# Designing a minibinder for ribosome-recycling factor

The target is ribosome-recycling factor from unclassified Elusimicrobiota, possibly a single domain of it.

Target sequence: MPITEAVNAVVVKMEESMKERLTRLGRDFSALRTGRANPMLLENVKVEYYGQQVPLKQVAAVSVPEARTLEIRPWDPSVLKDLEKALSKADLGAQPINDGKMIRLSMPAMNEERRKELVKVVKRMGEEAKVGLRTDRHDALEKVKKAEKGKEISQDELKLLEAKIQKVIDQYVRFVDETVAGKEKEITTV

Starting binder sequence: SEENKKKIAEILKKSIKALKKIVPKLEKARKENPYDSYLNFQLFIAIGFATIKMEQIEDVLKELES

Predicted structure:
């Protein structure tokens, strides 16, 4: 069944938009403060090093030895006090503990009320992503229907494209549901 | 042609086989890094995209061989 390149590009562009929505959802979920240690919390932290403000990642190694613990080990021990100061200013929800060699951040455990609130936020974000997927489907369907009305494709080709569009959105809706379920499990098991 | 369809089907089968090898390795890496939630989640996303692509390739293969 021949389909013009311009019309086939509609489905490709729809899926590209859907991929971007899933990528964004995943990044938003990684940024949620769940009480788990997440190196991304330190992404924007700057540390004074020889009179200059530099990203923390340039002067220290970050590791996650336990679910709620970040370890920050400076390459140069002389940075340790400035590293501690920068982490204290960053409002990370935990006080840095300096043992003379490294800094530990222990994130506080999330209480039940906060946990329930966060699950609601996660579910809402998933529903918003699905609204975006449905918008992408609507836009694609509108374009392929216009192409059939303009006789660029046949009614048989339109039916094939509609089925393909629906199959793709079903895959991405399932992916959103799995992503939300995975985050909910993370929230409720720690 | 029928020969071209067979060549394409073999390429698609190799692609599916490669994806089936990669996905379990990514799942193992996730299980081995349970406390690094950023890495763990990035791997989850990569697995999801790989799974979707594999399903789409399987659909194309089914059409070529029907």
């Amino acid at each position: 069944m021949p389909i013009t390149e311009a019309v086939n590009a509609v489905v490709v562009k729809m899926e590209e938009s859907m991929k971007e929505r899933l990528t964004r959802l995943g990044r938003d979920f990684s940024a949620l403060r769940t009480g788990r240690a997440n190196p991304m919390l330190l992404e924007n932290v700057k540390v004074e090093y020889y009179g200059q403000q530099v990203p923390l990642k340039q002067v220290a190694a970050v590791s996650v030895p336990e679910a709620r613990t970040l370890e920050i080990r400076p390459w140069d021990p002389s940075v340790l006090k400035d590293l501690e100061k920068a982490l204290s200013k960053a409002d990370l929800g935990a006080q840095p503990i300096n043992d003379g060699k490294m800094i530990r951040l222990s994130m506080p455990a999330m209480n039940e009320e906060r946990r329930k609130e966060l699950v609601k936020v996660v579910k809402r974000m998933g529903e918003e992503a699905k609204v975006g997927l449905r918008t992408d489907r609507h836009d694609a369907l509108e374009k392929v229907k216009k192409a059939e009305k303009g006789k660029e494709i046949s009614q048989d080709e339109l039916k094939l494209l509609e089925a393909k569009i629906q199959k793709v959105i079903d895959q991405y809706v399932r992916f959103v549901d799995e992503t939300v379920a995975g985050k909910e499990k993370e929230i409720t098991t720690v | 042609s029928e020969e071209n369809k067979k060549k394409i089907a073999e390429i698609l089968k190799k692609s599916i086989k490669a994806l089936k090898k990669i996905v379990p390795k990514l799942e193992k890496a996730r299980k081995e890094n349970p406390y690094d939630s950023y890495l763990n989640f990035q791997l989850f996303i990569a697995i999801g995209f790989a799974t979707i692509k594999m399903e789409q390739i399987e659909d194309v293969l089914k059409e070529l061989e029907s």

All structures and binding effects described here are computed, not measured.

## Round 1

What does F41→W + F44→N + Q56→E do to the starting binder, our first working design?

Prediction: The set is expected to hurt badly. In the binder's second helix, F41 rests on target G26, F29 and T179, F44 covers target F175, E178 and T179, and Q56 hydrogen-bonds to target E15 and Q171. The variant cannot be placed reliably. Crowding at 41, lost nonpolar surface at 44 and repulsion from E15 are all plausible causes.

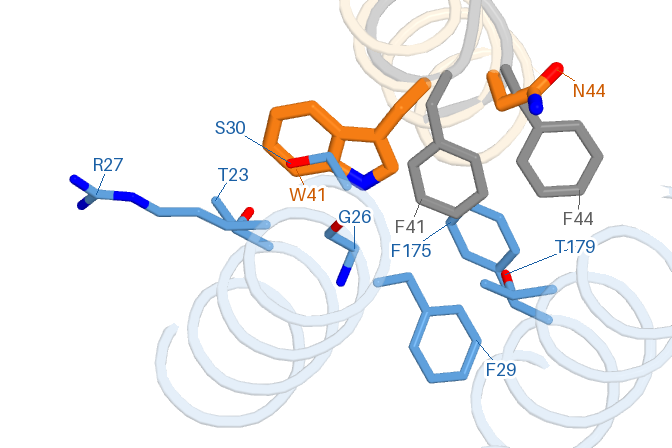
F41→W and F44→N (old side chains gray, new orange) near target F29, F175 and T179 (blue). These views use one predicted model apiece and draw its polar contacts as dashes; a bond that most other predictions lack is treated as absent in the text.

## Round 2

How does the binder fare with Y35→A + G48→L?

Prediction: It greatly underperforms in silico. Binder loop residue Y35 lies against target loop residues P65, E66 and A67, while binder G48 grazes target F175. No dependable pose emerges. Alanine removes the loop's ring, and leucine may not fit where glycine did.

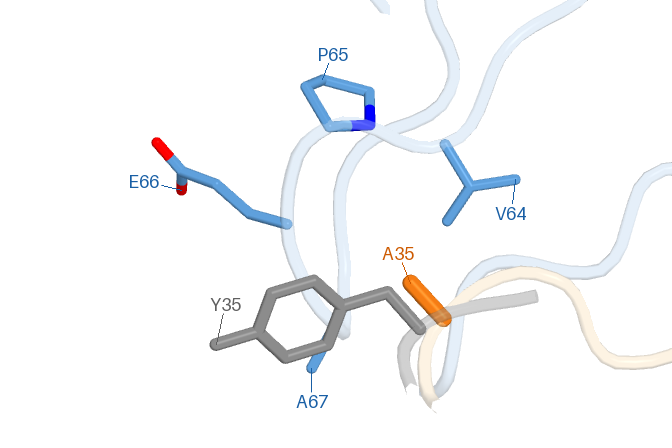
Y35→A, overlaid on the working design's pose, with target V64, P65, E66 and A67.

## Round 3

What follows from Y38→W + G48→Y + F49→Y?

Prediction: A much weaker binder is expected. Binder Y38 meets target M40, and binder F49 sits against target K19, L22 and F175. The variant's placement is uncertain, but every replacement adds bulk, especially at 48, so crowding is a reasonable inference.

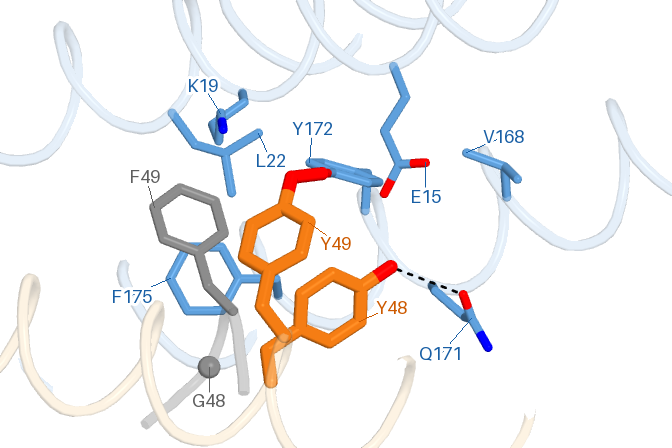
F49→Y and G48→Y near target K19, L22, Y172 and F175.

## Round 4

What is the effect of D36→Y + F49→S?

Prediction: The pair is predicted to destabilize the complex severely, leaving no trustworthy pose. Binder D36 only brushes target P39 and V64. The likelier cause is serine, too small and polar to replace the ring against target L22 and F175.

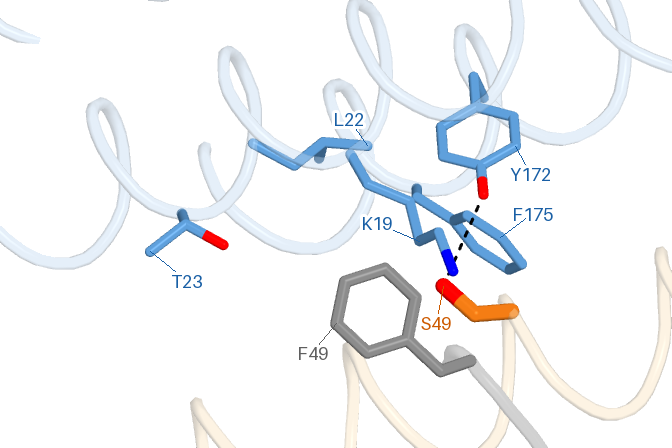
F49→S near target K19, L22 and F175.

## Round 5

How does S37→N + F41→L + I52→F compare with the working design?

Prediction: It underperforms by a wide margin in silico. Binder S37 skims target A37, N38 and E186, and binder I52 nestles against target Q171, Y172 and F175. With no settled pose, the cause is unclear. Positions 41 and 52 both stay hydrophobic, so shape may matter.

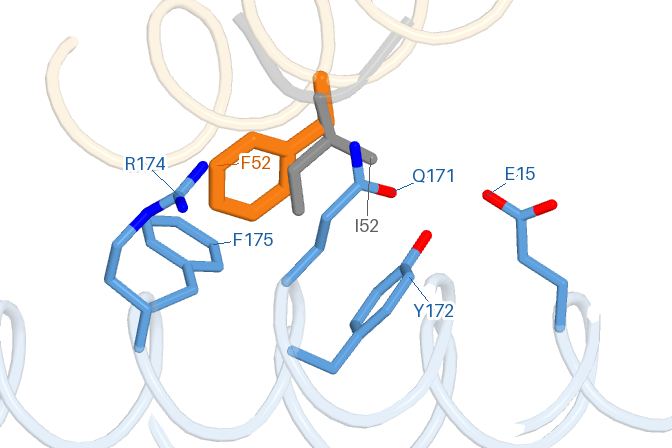
I52→F near target Q171, Y172 and F175.

## Round 6

What happens with F44→H + G48→N + F49→W?

Prediction: These replacements are expected to hurt. Binder H44 hydrogen-bonds to the backbone of target E178 but gives up F175 and T179. Binder N48 leans on target F175, W49 adds target Y172 to the old ring's partners, and S37 reaches target E186. The new contacts do not explain the decline.

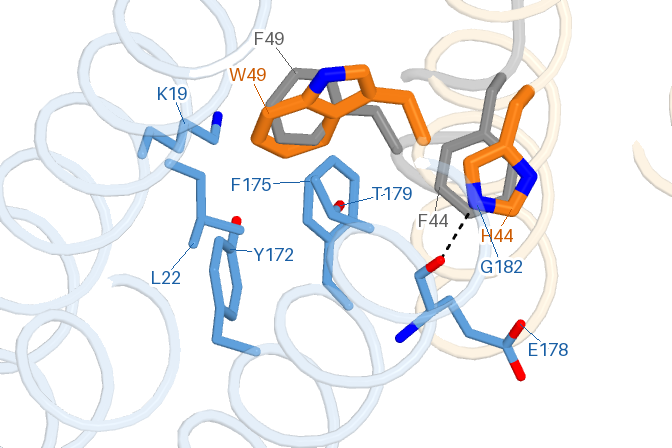
F49→W and F44→H near target L22, Y172, F175 and E178.

## Round 7

What comes of D36→M + Y38→W + F41→R + Q56→T?

Prediction: The variant is expected to be a far weaker binder, and its position on the target is unresolved. Arginine brings charge to the largely nonpolar site by target G26 and F29, and threonine may be too short for binder Q56's hydrogen bonds.

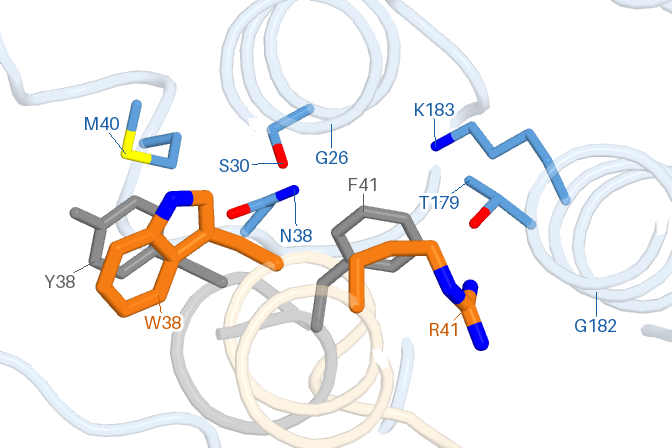
F41→R and Y38→W near target G26, M40 and T179.

## Round 8

How does the complex respond to Y35→E + I52→L + Q56→N?

Prediction: Strong destabilization is predicted, with no reliable pose. Glutamate swaps a ring for negative charge near target E66, leucine shifts the branching beside target Y172, and asparagine shortens the reach toward target E15 and Q171. Any could contribute.

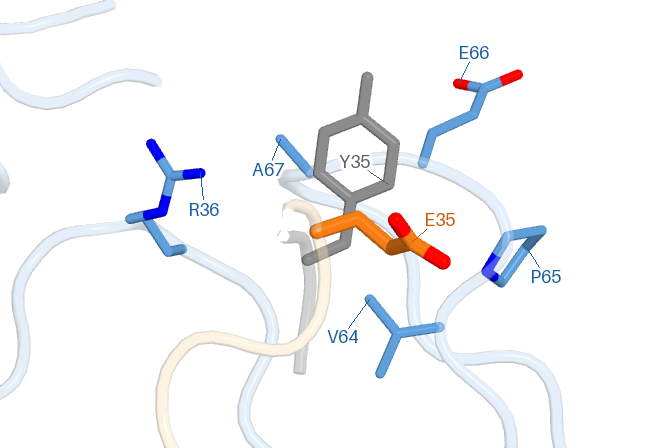
Y35→E near target P65, E66 and A67.

## Round 9

What does F44→M + E55→A change?

Prediction: The pair underperforms in silico. Binder M44 keeps target T179 but loses F175 and E178. Binder E55 has a hydrogen bond to target Q171 and a salt bridge to target R174, whereas alanine merely brushes Q171. Both losses probably matter.

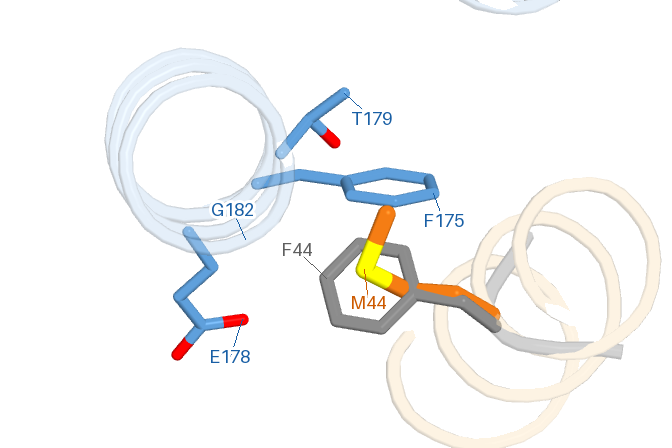
F44→M near target F175, E178 and T179.

## Round 10

What should we expect from F44→S + D59→Y?

Prediction: The combination is expected to hurt greatly. Binder S44 hardly reaches target F175, leaving the former ring's patch mostly uncovered. Binder Y59 still touches target K167 but cannot form aspartate's salt bridge. The variant thus gives up both packing and charge pairing.

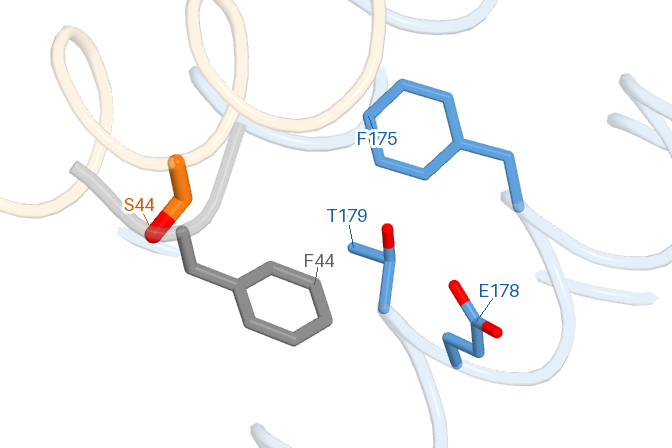
F44→S near target F175, E178 and T179.

## Round 11

Where does Y38→E + F44→H + I45→L leave the binder?

Prediction: It outperforms the working design in silico and takes its place. Binder H44 retains ring contact with target F175 and T179 and adds a hydrogen bond to T179. Binder E38 lets go of target M40, L45 meets target T23 instead of F175, and I52's backbone hydrogen-bonds to target Q171.

A ring with polar atoms plausibly suits this partly polar patch. However, H44 also appears in round 6's decline, so its value may depend on accompanying replacements.

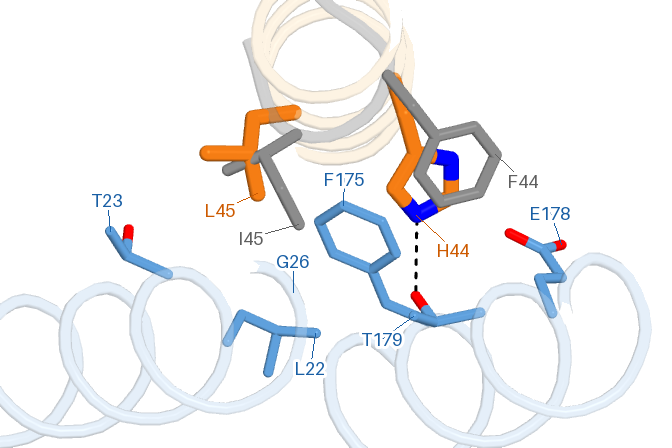
F44→H and I45→L near target T23, F175 and T179.

## Round 12

What is the result of F41→M + L61→V?

Prediction: A stronger binder is expected, and it becomes the working design. Binder F41 now lies toward target T23, G26 and R27, and methionine recovers the original site on G26, F29 and T179. Its flexible, unbranched chain may fit better. Position 61 has no lasting target contact, though an indirect effect is possible.

Binder D36, S37 and E38 engage target V64, E186 and M40, respectively. Binder L45 returns from target T23 to F175, and I52's backbone hydrogen bond disappears.

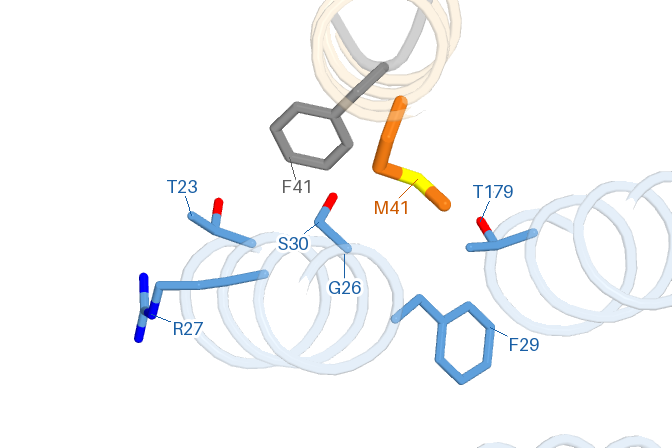
F41→M near target G26, F29 and T179.

## Round 13

How does D36→V + L45→A + E55→T + Q56→W perform?

Prediction: It is predicted to destabilize the complex heavily. Binder D36 contacts target V64, L45 covers target F175, and E55 and Q56 bond to target E15, Q171 and R174 between them. The variant has no credible pose, perhaps because it disturbs packing and polar pairing together.

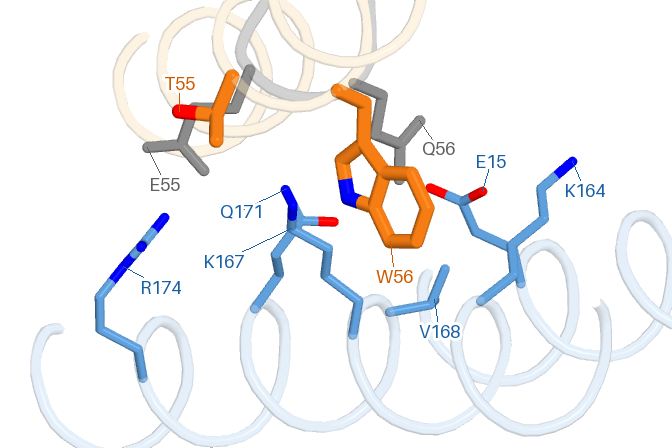
Q56→W and E55→T, overlaid on the working design's pose, near target E15, Q171 and R174.

## Round 14

What does F49→K + I52→L + K53→M bring?

Prediction: The set is expected to hurt substantially, and the pose is indeterminate. Lysine replaces the binder's ring against target L22, Y172 and F175 with positive charge near target K19. Leucine again reshapes position 52. Binder K53 only grazes target E15, making its loss a less likely cause.

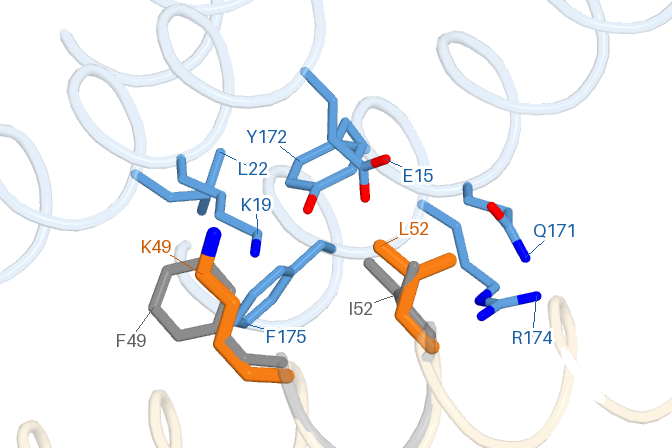
F49→K and I52→L, overlaid on the working design's pose, near target K19, L22, Y172 and F175.

## Round 15

What happens under D36→I + E38→V + M41→H + K53→W?

Prediction: The variant falls far short of the working design in silico. Binder H41 meets target S30 instead of G26, F29 and T179, suggesting that a polar ring suits methionine's site poorly. Binder V38 trades target M40 for P39, while I36 and W53 find no stable partner. Binder S37 loses target E186, H44 loses target E178, and L45 slides from target F175 to T23.

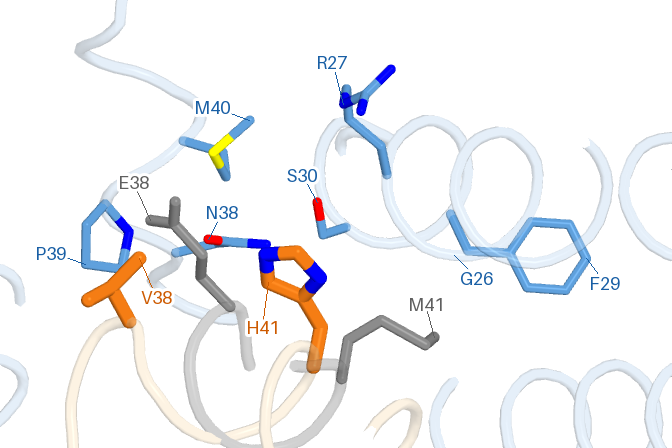
M41→H and E38→V near target F29, S30, P39 and M40.

## Round 16

What is the effect of Y35→F + G48→R?

Prediction: The result is expected to be a much weaker binder. Binder F35 preserves tyrosine's contacts with target V64 through A67, so suspicion falls on R48. It touches target F175 and forms a salt bridge with target E178, but also approaches the like-charged target R174. Repulsion or bulk may outweigh the bridge.

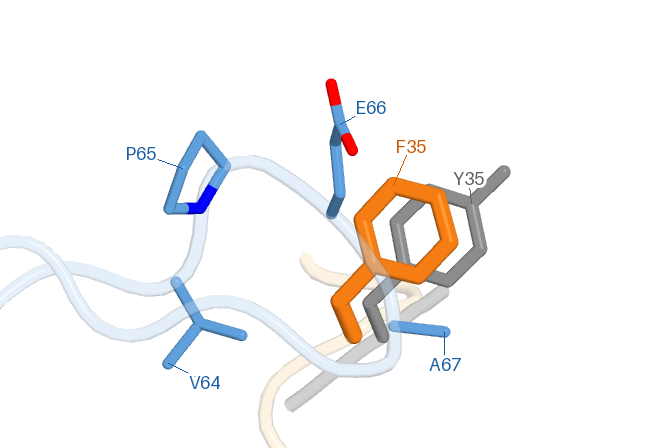
Y35→F near target V64, P65, E66 and A67.

## Round 17

How does the binder fare with P24→A + S37→D + M54→I + K62→A?

Prediction: These replacements are expected to help and are carried forward. Binder D37 exchanges serine's hydrogen bond to target E186 for a salt bridge with target R36, though it sits near E186's like charge. Binder D36 loses target V64. The other replacements make no persistent target contact, although removing proline may steady the first helix. None can be credited individually.

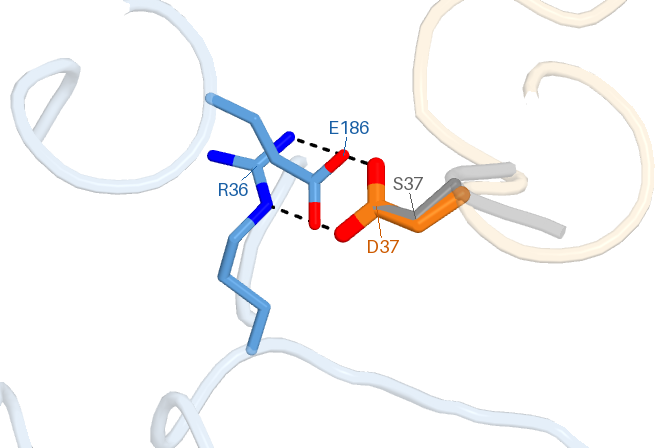
S37→D near target R36 and E186.

## What the predictions favor

The best design combines the replacements from rounds 11, 12 and 17. It has a confidently modelled interface and is expected to be a much stronger binder than the start.

Final binder sequence: SEENKKKIAEILKKSIKALKKIVAKLEKARKENPYDDELNMQLHLAIGFATIKIEQIEDVVAELES

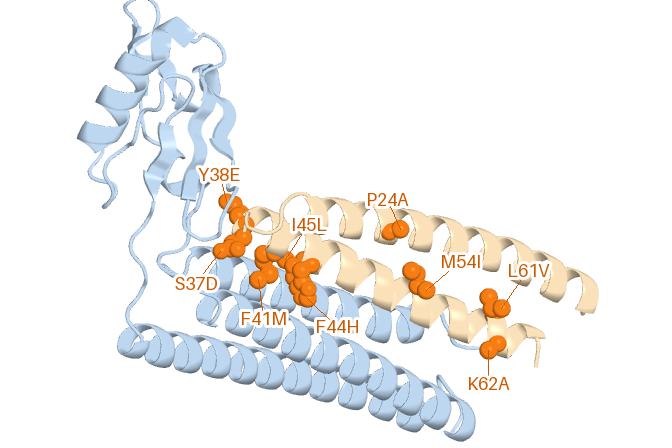
The final complex, with target pale blue, binder pale orange and side chains that differ from the start as orange spheres.

The predictions favor a nonpolar helix face around target F175, formed by binder L45, F49 and I52, with little bulk at 48. Flexible methionine at binder 41 suits target G26, F29 and T179, while histidine at 44 offers a ring and a hydrogen bond to T179. An aromatic residue at binder 35 covers the target loop from V64 to A67.

Around this core, they favor complementary polar groups: binder D37 for target R36, E55 for target R174 and Q171, Q56 for target E15 and Q171, and D59 for target K167.

They disfavor enlarging binder 48, putting charged or polar residues at 41 or 49, shrinking 44, reshaping 52 and removing the polar partners at 55, 56 and 59. Because every round combines replacements, these preferences remain inferences.